Biochemist: This site on a YCII-related domain-containing protein from Bacteroidota mixes oily strands with charged side chains and loops. How does a helical minibinder cover the grease without stranding polar groups away from water?

The target: MNNNSDEQISTASSKAGLKQMFFILWTMGENFPAKKTFTSTELSRHESYLRQAFREGKLLMAALFENGSGIITLVEAENEIEVQKFVRTNPDVVDKKLSARIKACKPVYWKNYQT

The starting binder: MTENEKNALREAKKILKNGKSPQEQFFALAVLNIFPEEIGESSPEAIEVAEKLGLKEMADEFKKSS

Predicted starting complex, target first:
């Protein structure tokens, strides 16, 4: 019985449980269309990008601020390089329609909010 | 900080003060966590809300930035 196979399986489980989390704030970039807001159809590619990330389990939460000033997201990734790649691959970031700020955070233990 | 980031930060500070749900407060805290040096007078409230929500490491970061 070779420990390498068992450790590799166990390490994969531990690695999945040790993934890093990142806040990303998405705001209007320099090429964002004038007189448009985040609630317009100009963000359809960004919405599709986030929806796919959600289906893959990478995107954990997303919220749009009421005044349309930005979108805050929580993303799970292996490391900072992967989250930077996630941001850079967004076609609206490529086109400079969006700008993004990334902040690494520690995994938090989520408790149900008491009412 | 861009003007758009300043607007987002201003909204987050407003939500932190007026937010009714843990989800609203968490989103506000997330923005403050991105710009911890810009929290200003909101720092004690950010610490309190983060601790209430069980976000100990975020609260510790806010304390370091104070």
């Amino acid at each position: 019985m070779n420990n390498n196979s068992d450790e590799q399986i166990s390490t994969a489980s531990s690695k999945a449980g040790l993934k890093q989390m990142f806040f990303i704030l998405w705001t209007m970039g320099e090429n964002f269309p004038a007189k448009k807001t985040f609630t317009s159809t100009e963000l359809s590619r960004h919405e599709s990008y986030l929806r796919q990330a959600f289906r893959e389990g990478k995107l954990l939460m997303a919220a749009l601020f009421e005044n349309g000033s930005g979108i805050i997201t929580l993303v799970e990734a292996e490391n900072e390089i992967e989250v930077q790649k996630f941001v850079r691959t967004n076609p609206d970031v490529v086109d400079k329609k969006l700008s993004a700020r990334i902040k690494a955070c520690k995994p938090v233990y989520w408790k149900n909010y008491q009412t | 900080m861009t003007e758009n980031e300043k607007n987002a930060l201003r909204e987050a500070k407003k939500i932190l003060k007026n937010g009714k749900s843990p989800q609203e407060q968490f989103f506000a805290l997330a923005v403050l966590n991105i710009f911890p040096e810009e929290i200003g007078e909101s720092s004690p409230e950010a610490i309190e809300v983060a601790e209430k929500l069980g976000l100990k490491e975020m609260a510790d970061e806010f304390k370091k930035s104070s």

Structural biologist: The changes let us explore that, each made on the best design so far. Every structure and outcome here comes from computer prediction, not measurement. Changed residues are always the binder's, and the partners they touch are the target's.

Biochemist: Round one is F27M. Phe27, in the second helix, rests on target Met61, Ala63 and Ile72.

Structural biologist: It ranks higher and is kept. Met27 leaves Met61, holds Ala63 and Ile72, and adds Leu64 and Phe65. A flexible chain probably follows this surface better than a rigid ring.

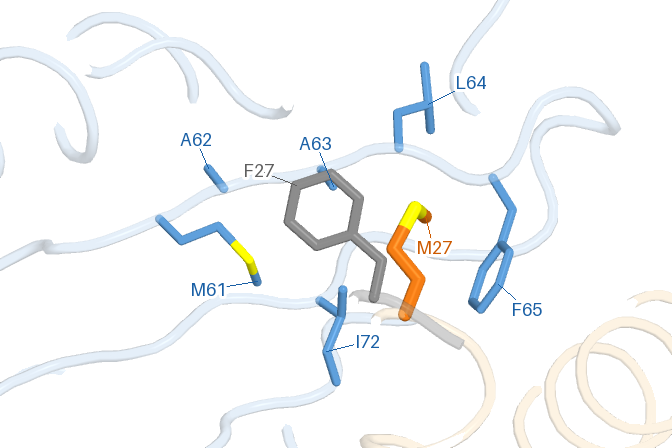
F27M near target Ala63, Leu64, Phe65 and Ile72, with the old side chain gray, the new one orange and target residues blue. Throughout, dashed lines are the polar contacts of just the one model drawn; the text goes by what most predictions agree on, which may be fewer bonds.

Biochemist: What about E61K? Glu61, in the fourth helix, only grazes Lys106.

Structural biologist: Predicted binding is much weaker, with no reliable pose. Target Lys103 and Lys106 are both nearby, so a positive charge is probably repelled.

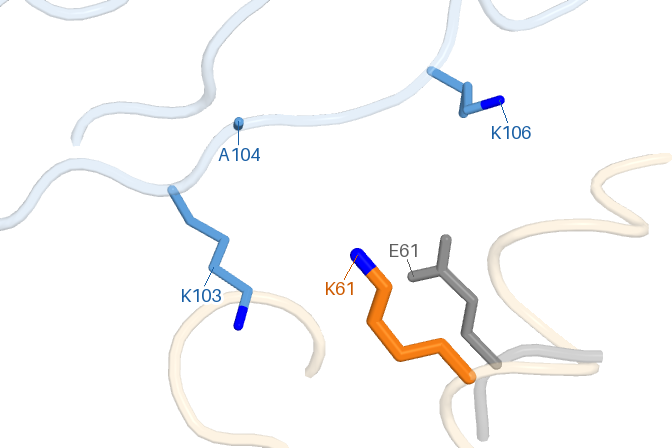
E61K beside target Lys103 and Lys106.

Biochemist: Next comes F26L/N33V/L55E. Phe26 contacts Phe23, Met61, Val108 and Trp110. Asn33 meets Phe23 and hydrogen-bonds to the Lys103 backbone, while Leu55, in a loop, brushes Val108.

Structural biologist: The set is predicted to be helpful and carries forward. Leu26 retains only Trp110, and Val33 lies against Phe23 and Lys103. Glu55 packs against Pro107 and Val108 and hydrogen-bonds to the backbone of Val108 and Tyr109. Satisfying that backbone may help, though no single change can take the credit.

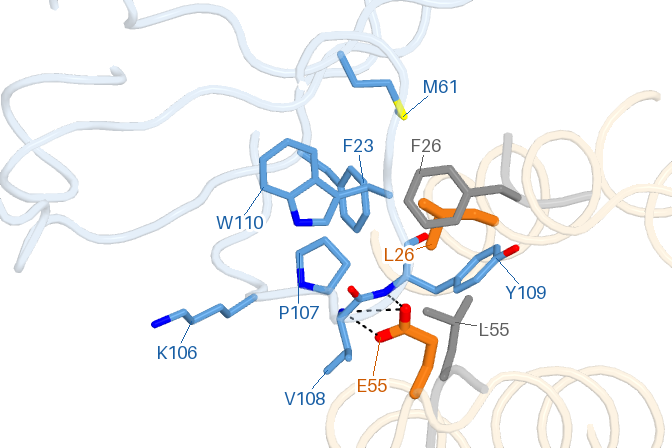
F26L and L55E near target Phe23, Val108, Tyr109 and Trp110.

Biochemist: And M1N, where Met1 has only a glancing contact with Arg101?

Structural biologist: It ranks far lower, and the model cannot place the binder confidently. So faint a contact doesn't explain that.

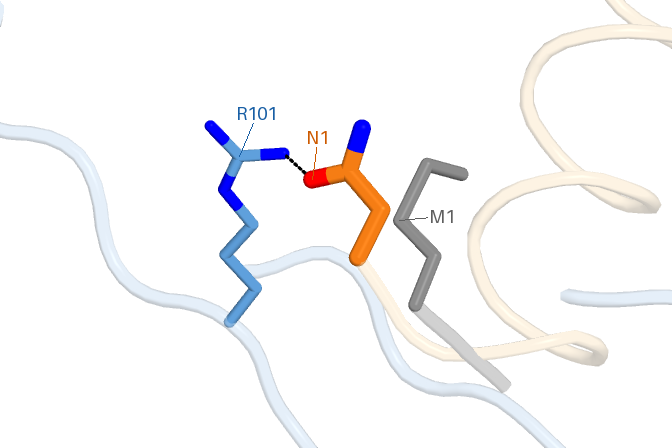
M1N near target Arg101.

Biochemist: Take E5D/F35R/E57H. Glu5 forms a salt bridge with Arg101, Phe35 leans on Leu25 and Arg101, and Glu57 touches Cys105 and hydrogen-bonds to the Lys106 backbone.

Structural biologist: Together they are predicted to be very harmful, leaving the pose uncertain. Aspartate shortens the reach to Arg101, arginine brings like charge beside it, and histidine removes an acid near Lys106. Any could contribute.

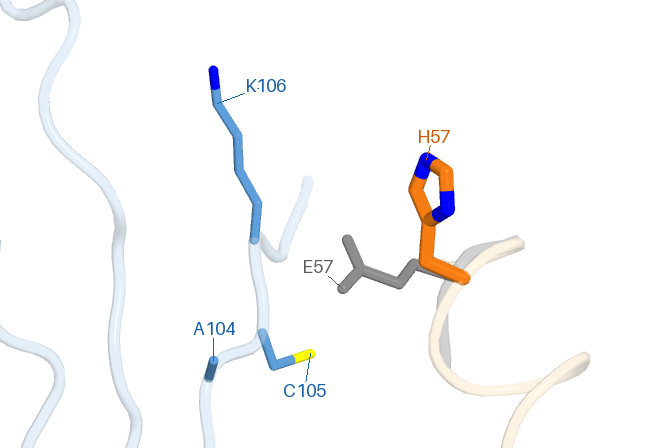
E57H near target Cys105 and Lys106, with the variant laid onto the earlier design's pose.

Biochemist: How does A30W/V33E fare? Ala30 sits against Phe23 and Ile72, and Val33 against Phe23 and Lys103.

Structural biologist: Far lower in rank, without a dependable complex. Tryptophan may not fit alanine's space, and glutamate puts charge beside an aromatic ring.

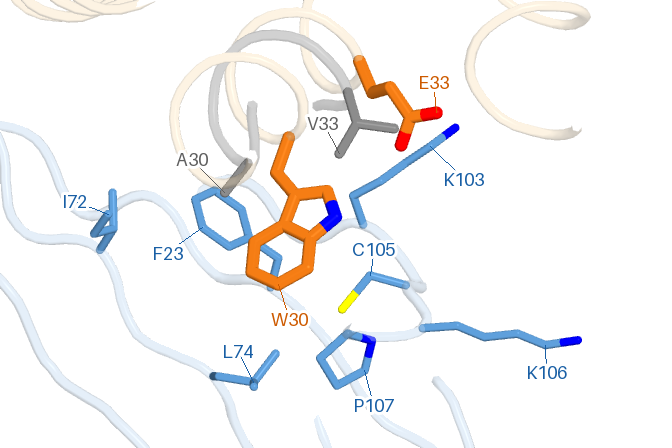
A30W and V33E near target Phe23, Ile72 and Lys103.

Biochemist: Then A28L. Ala28, in the second helix, has no consistent target partner.

Structural biologist: Predicted binding becomes much weaker, and no clear pose emerges. The contacts offer no reason, though leucine might crowd the binder's own helices.

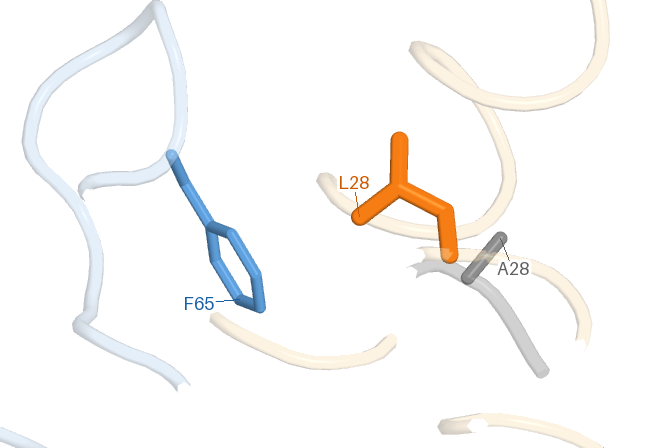
A28L with target Phe65.

Biochemist: What happens with L53F? Leu53, in the third helix, skims Tyr109.

Structural biologist: The change is predicted to be very harmful. With the binder's placement unresolved and the old contact so light, the cause is unclear.

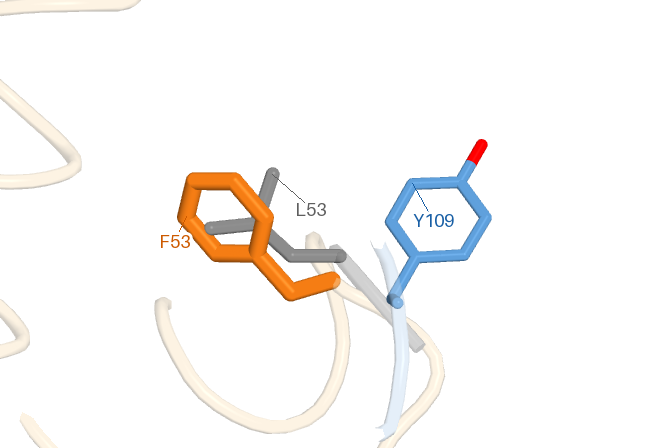
L53F near target Tyr109.

Biochemist: Now E5Y/V31Y. Glu5 pairs with Arg101, and Val31 nestles against Leu25 and Phe65.

Structural biologist: That ranks far lower and yields no trustworthy pose. Tyr5 cannot make the salt bridge, and Tyr31 may be too large for the hydrophobic patch.

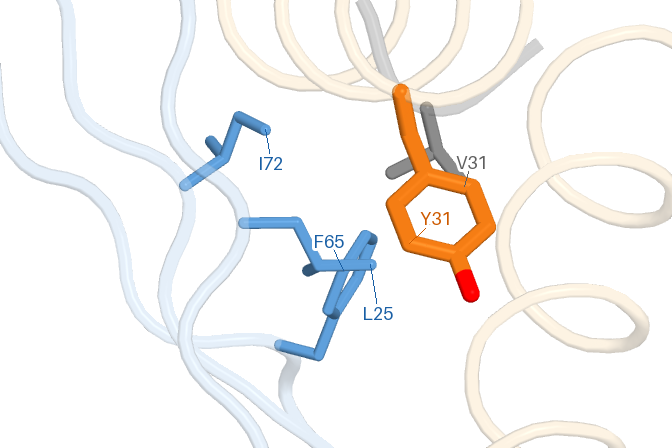
V31Y near target Leu25, Phe65 and Ile72, with the variant laid onto the earlier design's pose.

Biochemist: And N7E/L26F/A30N? Asn7 just reaches Ser69, Leu26 touches Trp110, and Ala30 faces Phe23 and Ile72.

Structural biologist: Predicted binding is far weaker, the docking uncertain. Earlier designs accommodated Phe26, so I suspect the larger, polar Asn30 on an oily surface, but it isn't tested alone.

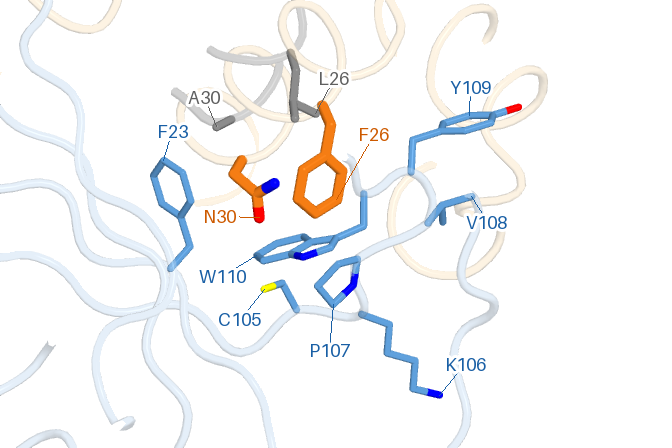
L26F and A30N near target Phe23, Val108 and Trp110.

Biochemist: Consider V33Y/E55L. Val33 contacts Phe23 and Lys103, while Glu55 lies along Pro107 and Val108, bonding to the Val108 and Tyr109 backbone.

Structural biologist: This pair ranks lower. Tyr33 keeps both partners and adds Cys105, but Leu55 only brushes Val108, and binder Glu57 loses its bond to Lys106. The missing backbone hydrogen bonds plausibly outweigh the added packing.

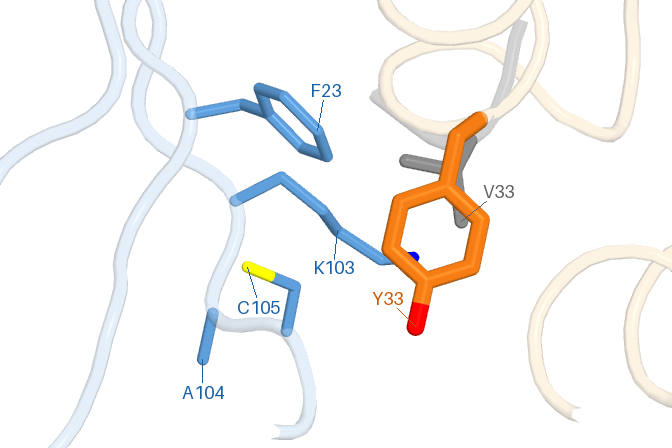
V33Y near target Phe23, Lys103 and Cys105.

Biochemist: What of N7F/A30V/V33I? Asn7 grazes Ser69, Ala30 meets Phe23 and Ile72, and Val33 meets Phe23 and Lys103.

Structural biologist: They are predicted to be very harmful, with no settled pose. Every larger residue tried at position 30 has fared badly, suggesting a tight space, although always alongside other changes.

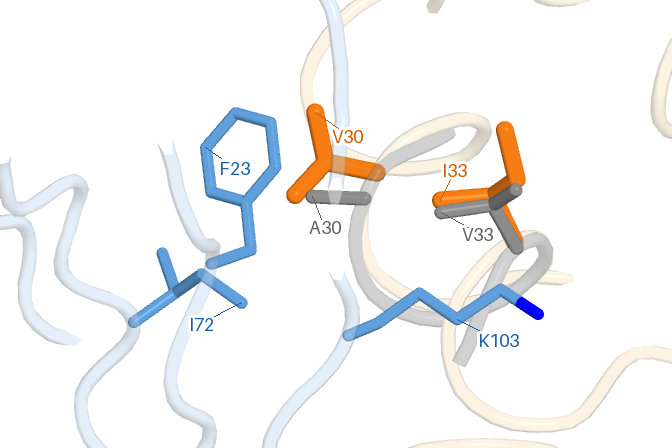
A30V and V33I near target Phe23, Ile72 and Lys103.

Biochemist: Next is E5D/A8Y, in the first helix. Glu5 bridges to Arg101, and Ala8 rests on Leu25.

Structural biologist: Predicted binding is much weaker, and the arrangement is unreliable. Aspartate may fall short of Arg101, or tyrosine may push the helix away.

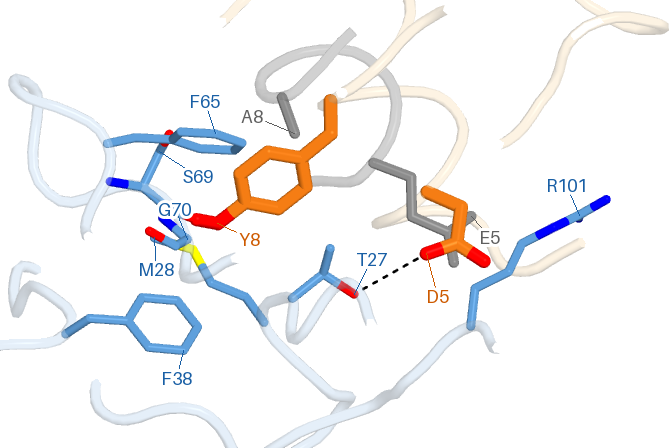
E5D and A8Y near target Thr27, Phe65 and Arg101.

Biochemist: How about A8L/L26W/M58I? Ala8 touches Leu25, Leu26 touches Trp110, and Met58 lies across Phe23, Cys105 and Pro107.

Structural biologist: The variant ranks far lower and lacks a convincing pose. All stay hydrophobic, so shape is the likelier problem: extra bulk at 8 and 26, or branching at 58.

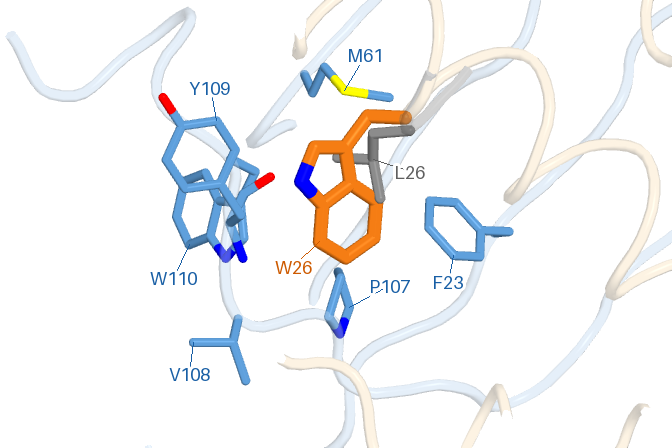
L26W near target Met61, Val108 and Trp110, with the variant laid onto the earlier design's pose.

Biochemist: Then A8V/E11K/V33Q. Ala8 sits on Leu25, Glu11 on Phe65 and Asn67, and Val33 on Phe23 and Lys103.

Structural biologist: The combination is predicted to be very harmful, leaving no firm placement. Position 8 may again be crowded, but the charge reversal at 11 or the polar group at 33 could also matter.

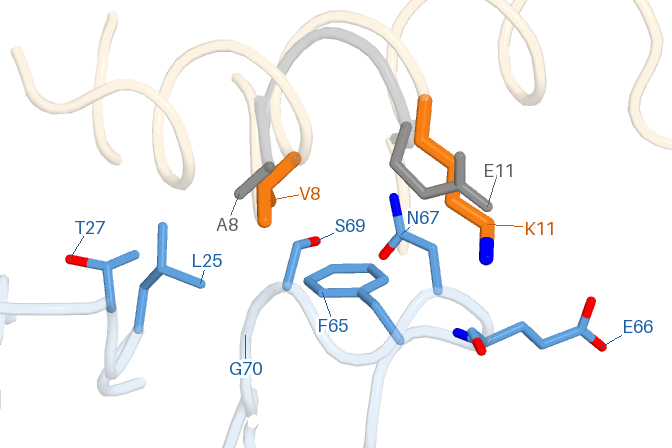
A8V and E11K near target Leu25, Phe65 and Asn67.

Biochemist: And E24Q/L32F? Both sit in the second helix, and neither Glu24 nor Leu32 has a lasting target contact.

Structural biologist: Predicted binding is stronger, and both are kept. Gln24 packs against Glu66 and hydrogen-bonds to the backbone of Leu64 and Glu66, while binder Lys20 gains a salt bridge with Glu66. Swapping acid for amide probably removes repulsion and supplies a hydrogen-bond donor. Phe32 still has no steady partner, but an indirect contribution remains possible.

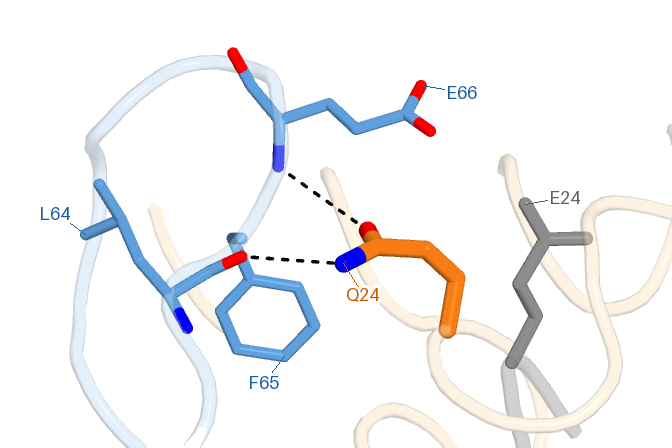
E24Q near target Leu64, Phe65 and Glu66.

Biochemist: What does E55K do? Glu55 now packs against Val108 and Tyr113, and hydrogen-bonds to Tyr113 and the Tyr109 backbone.

Structural biologist: It ranks far lower. Lys55 still bonds to the Tyr109 backbone but loses Val108 and Tyr113, and binder Pro22 also leaves Tyr113. This spot seems to suit glutamate's hydrogen-bond acceptors, which both lysine and leucine lack.

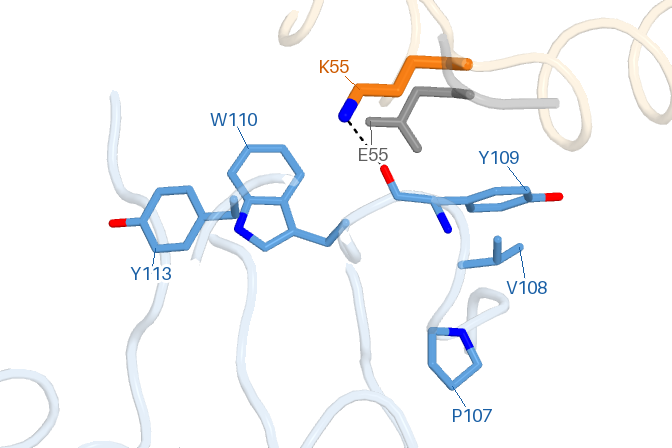
E55K near target Val108, Tyr109 and Tyr113.

Biochemist: Now E11Q/G54P. Glu11 lies against Phe65 and hydrogen-bonds to Asn67, and Gly54, in a loop, is barely within reach of Tyr109.

Structural biologist: Predicted binding is far weaker, with the pose in doubt. Proline may distort the loop carrying Glu55, or glutamine may suit Asn67 less well.

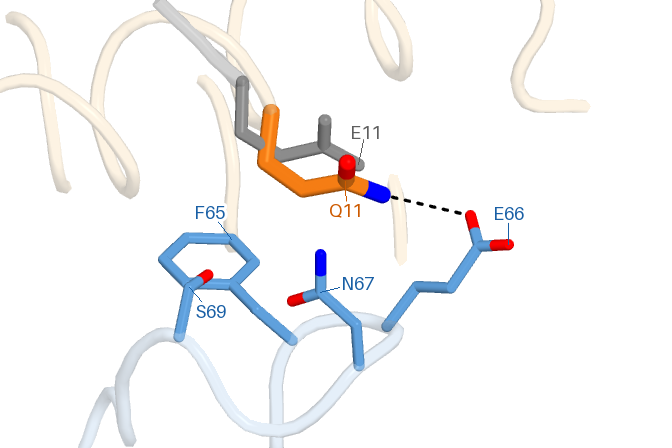
E11Q near target Phe65 and Asn67.

Biochemist: Which design comes out best overall?

Structural biologist: The one carrying E24Q/F26L/F27M/L32F/N33V/L55E. It ranks far higher than the start, with a confidently predicted interface.

Its sequence: MTENEKNALREAKKILKNGKSPQQQLMALAVFVIFPEEIGESSPEAIEVAEKLGEKEMADEFKKSS

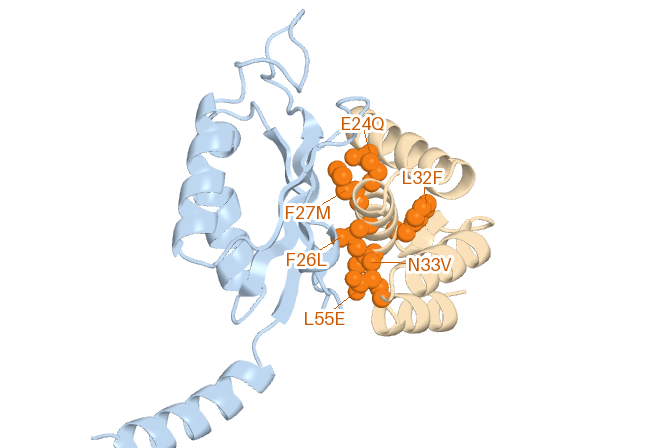
The final complex, target pale blue and binder pale orange, with side chains that differ from the start as orange spheres.

Biochemist: So what does this target want from a binder?

Structural biologist: The predictions favor a closely fitted hydrophobic second helix. Flexible Met27 covers target Ala63 to Phe65 and Ile72, while Leu26, Ala30, Val33 and Ile34 gather around target Phe23. Binder Val31 meets Phe65, and Ala8 and Phe35 meet Leu25.

Around that core, they favor matched polar groups: a neutral amide at binder position 24 for the Leu64 and Glu66 backbone, Lys20 for target Glu66, and Glu55 for Tyr109 and Tyr113. Binder Glu5, Glu11 and Glu61 pair with target Arg101, Asn67 and Lys106, respectively.

They disfavor lysine at 55 or 61 and, less certainly because those changes came in groups, extra bulk at 8, 30 or 31 and replacing the glutamates at 5 or 11. Positions 1, 28 and 53 also call for caution, since single changes there are predicted to be very harmful despite little contact with the target.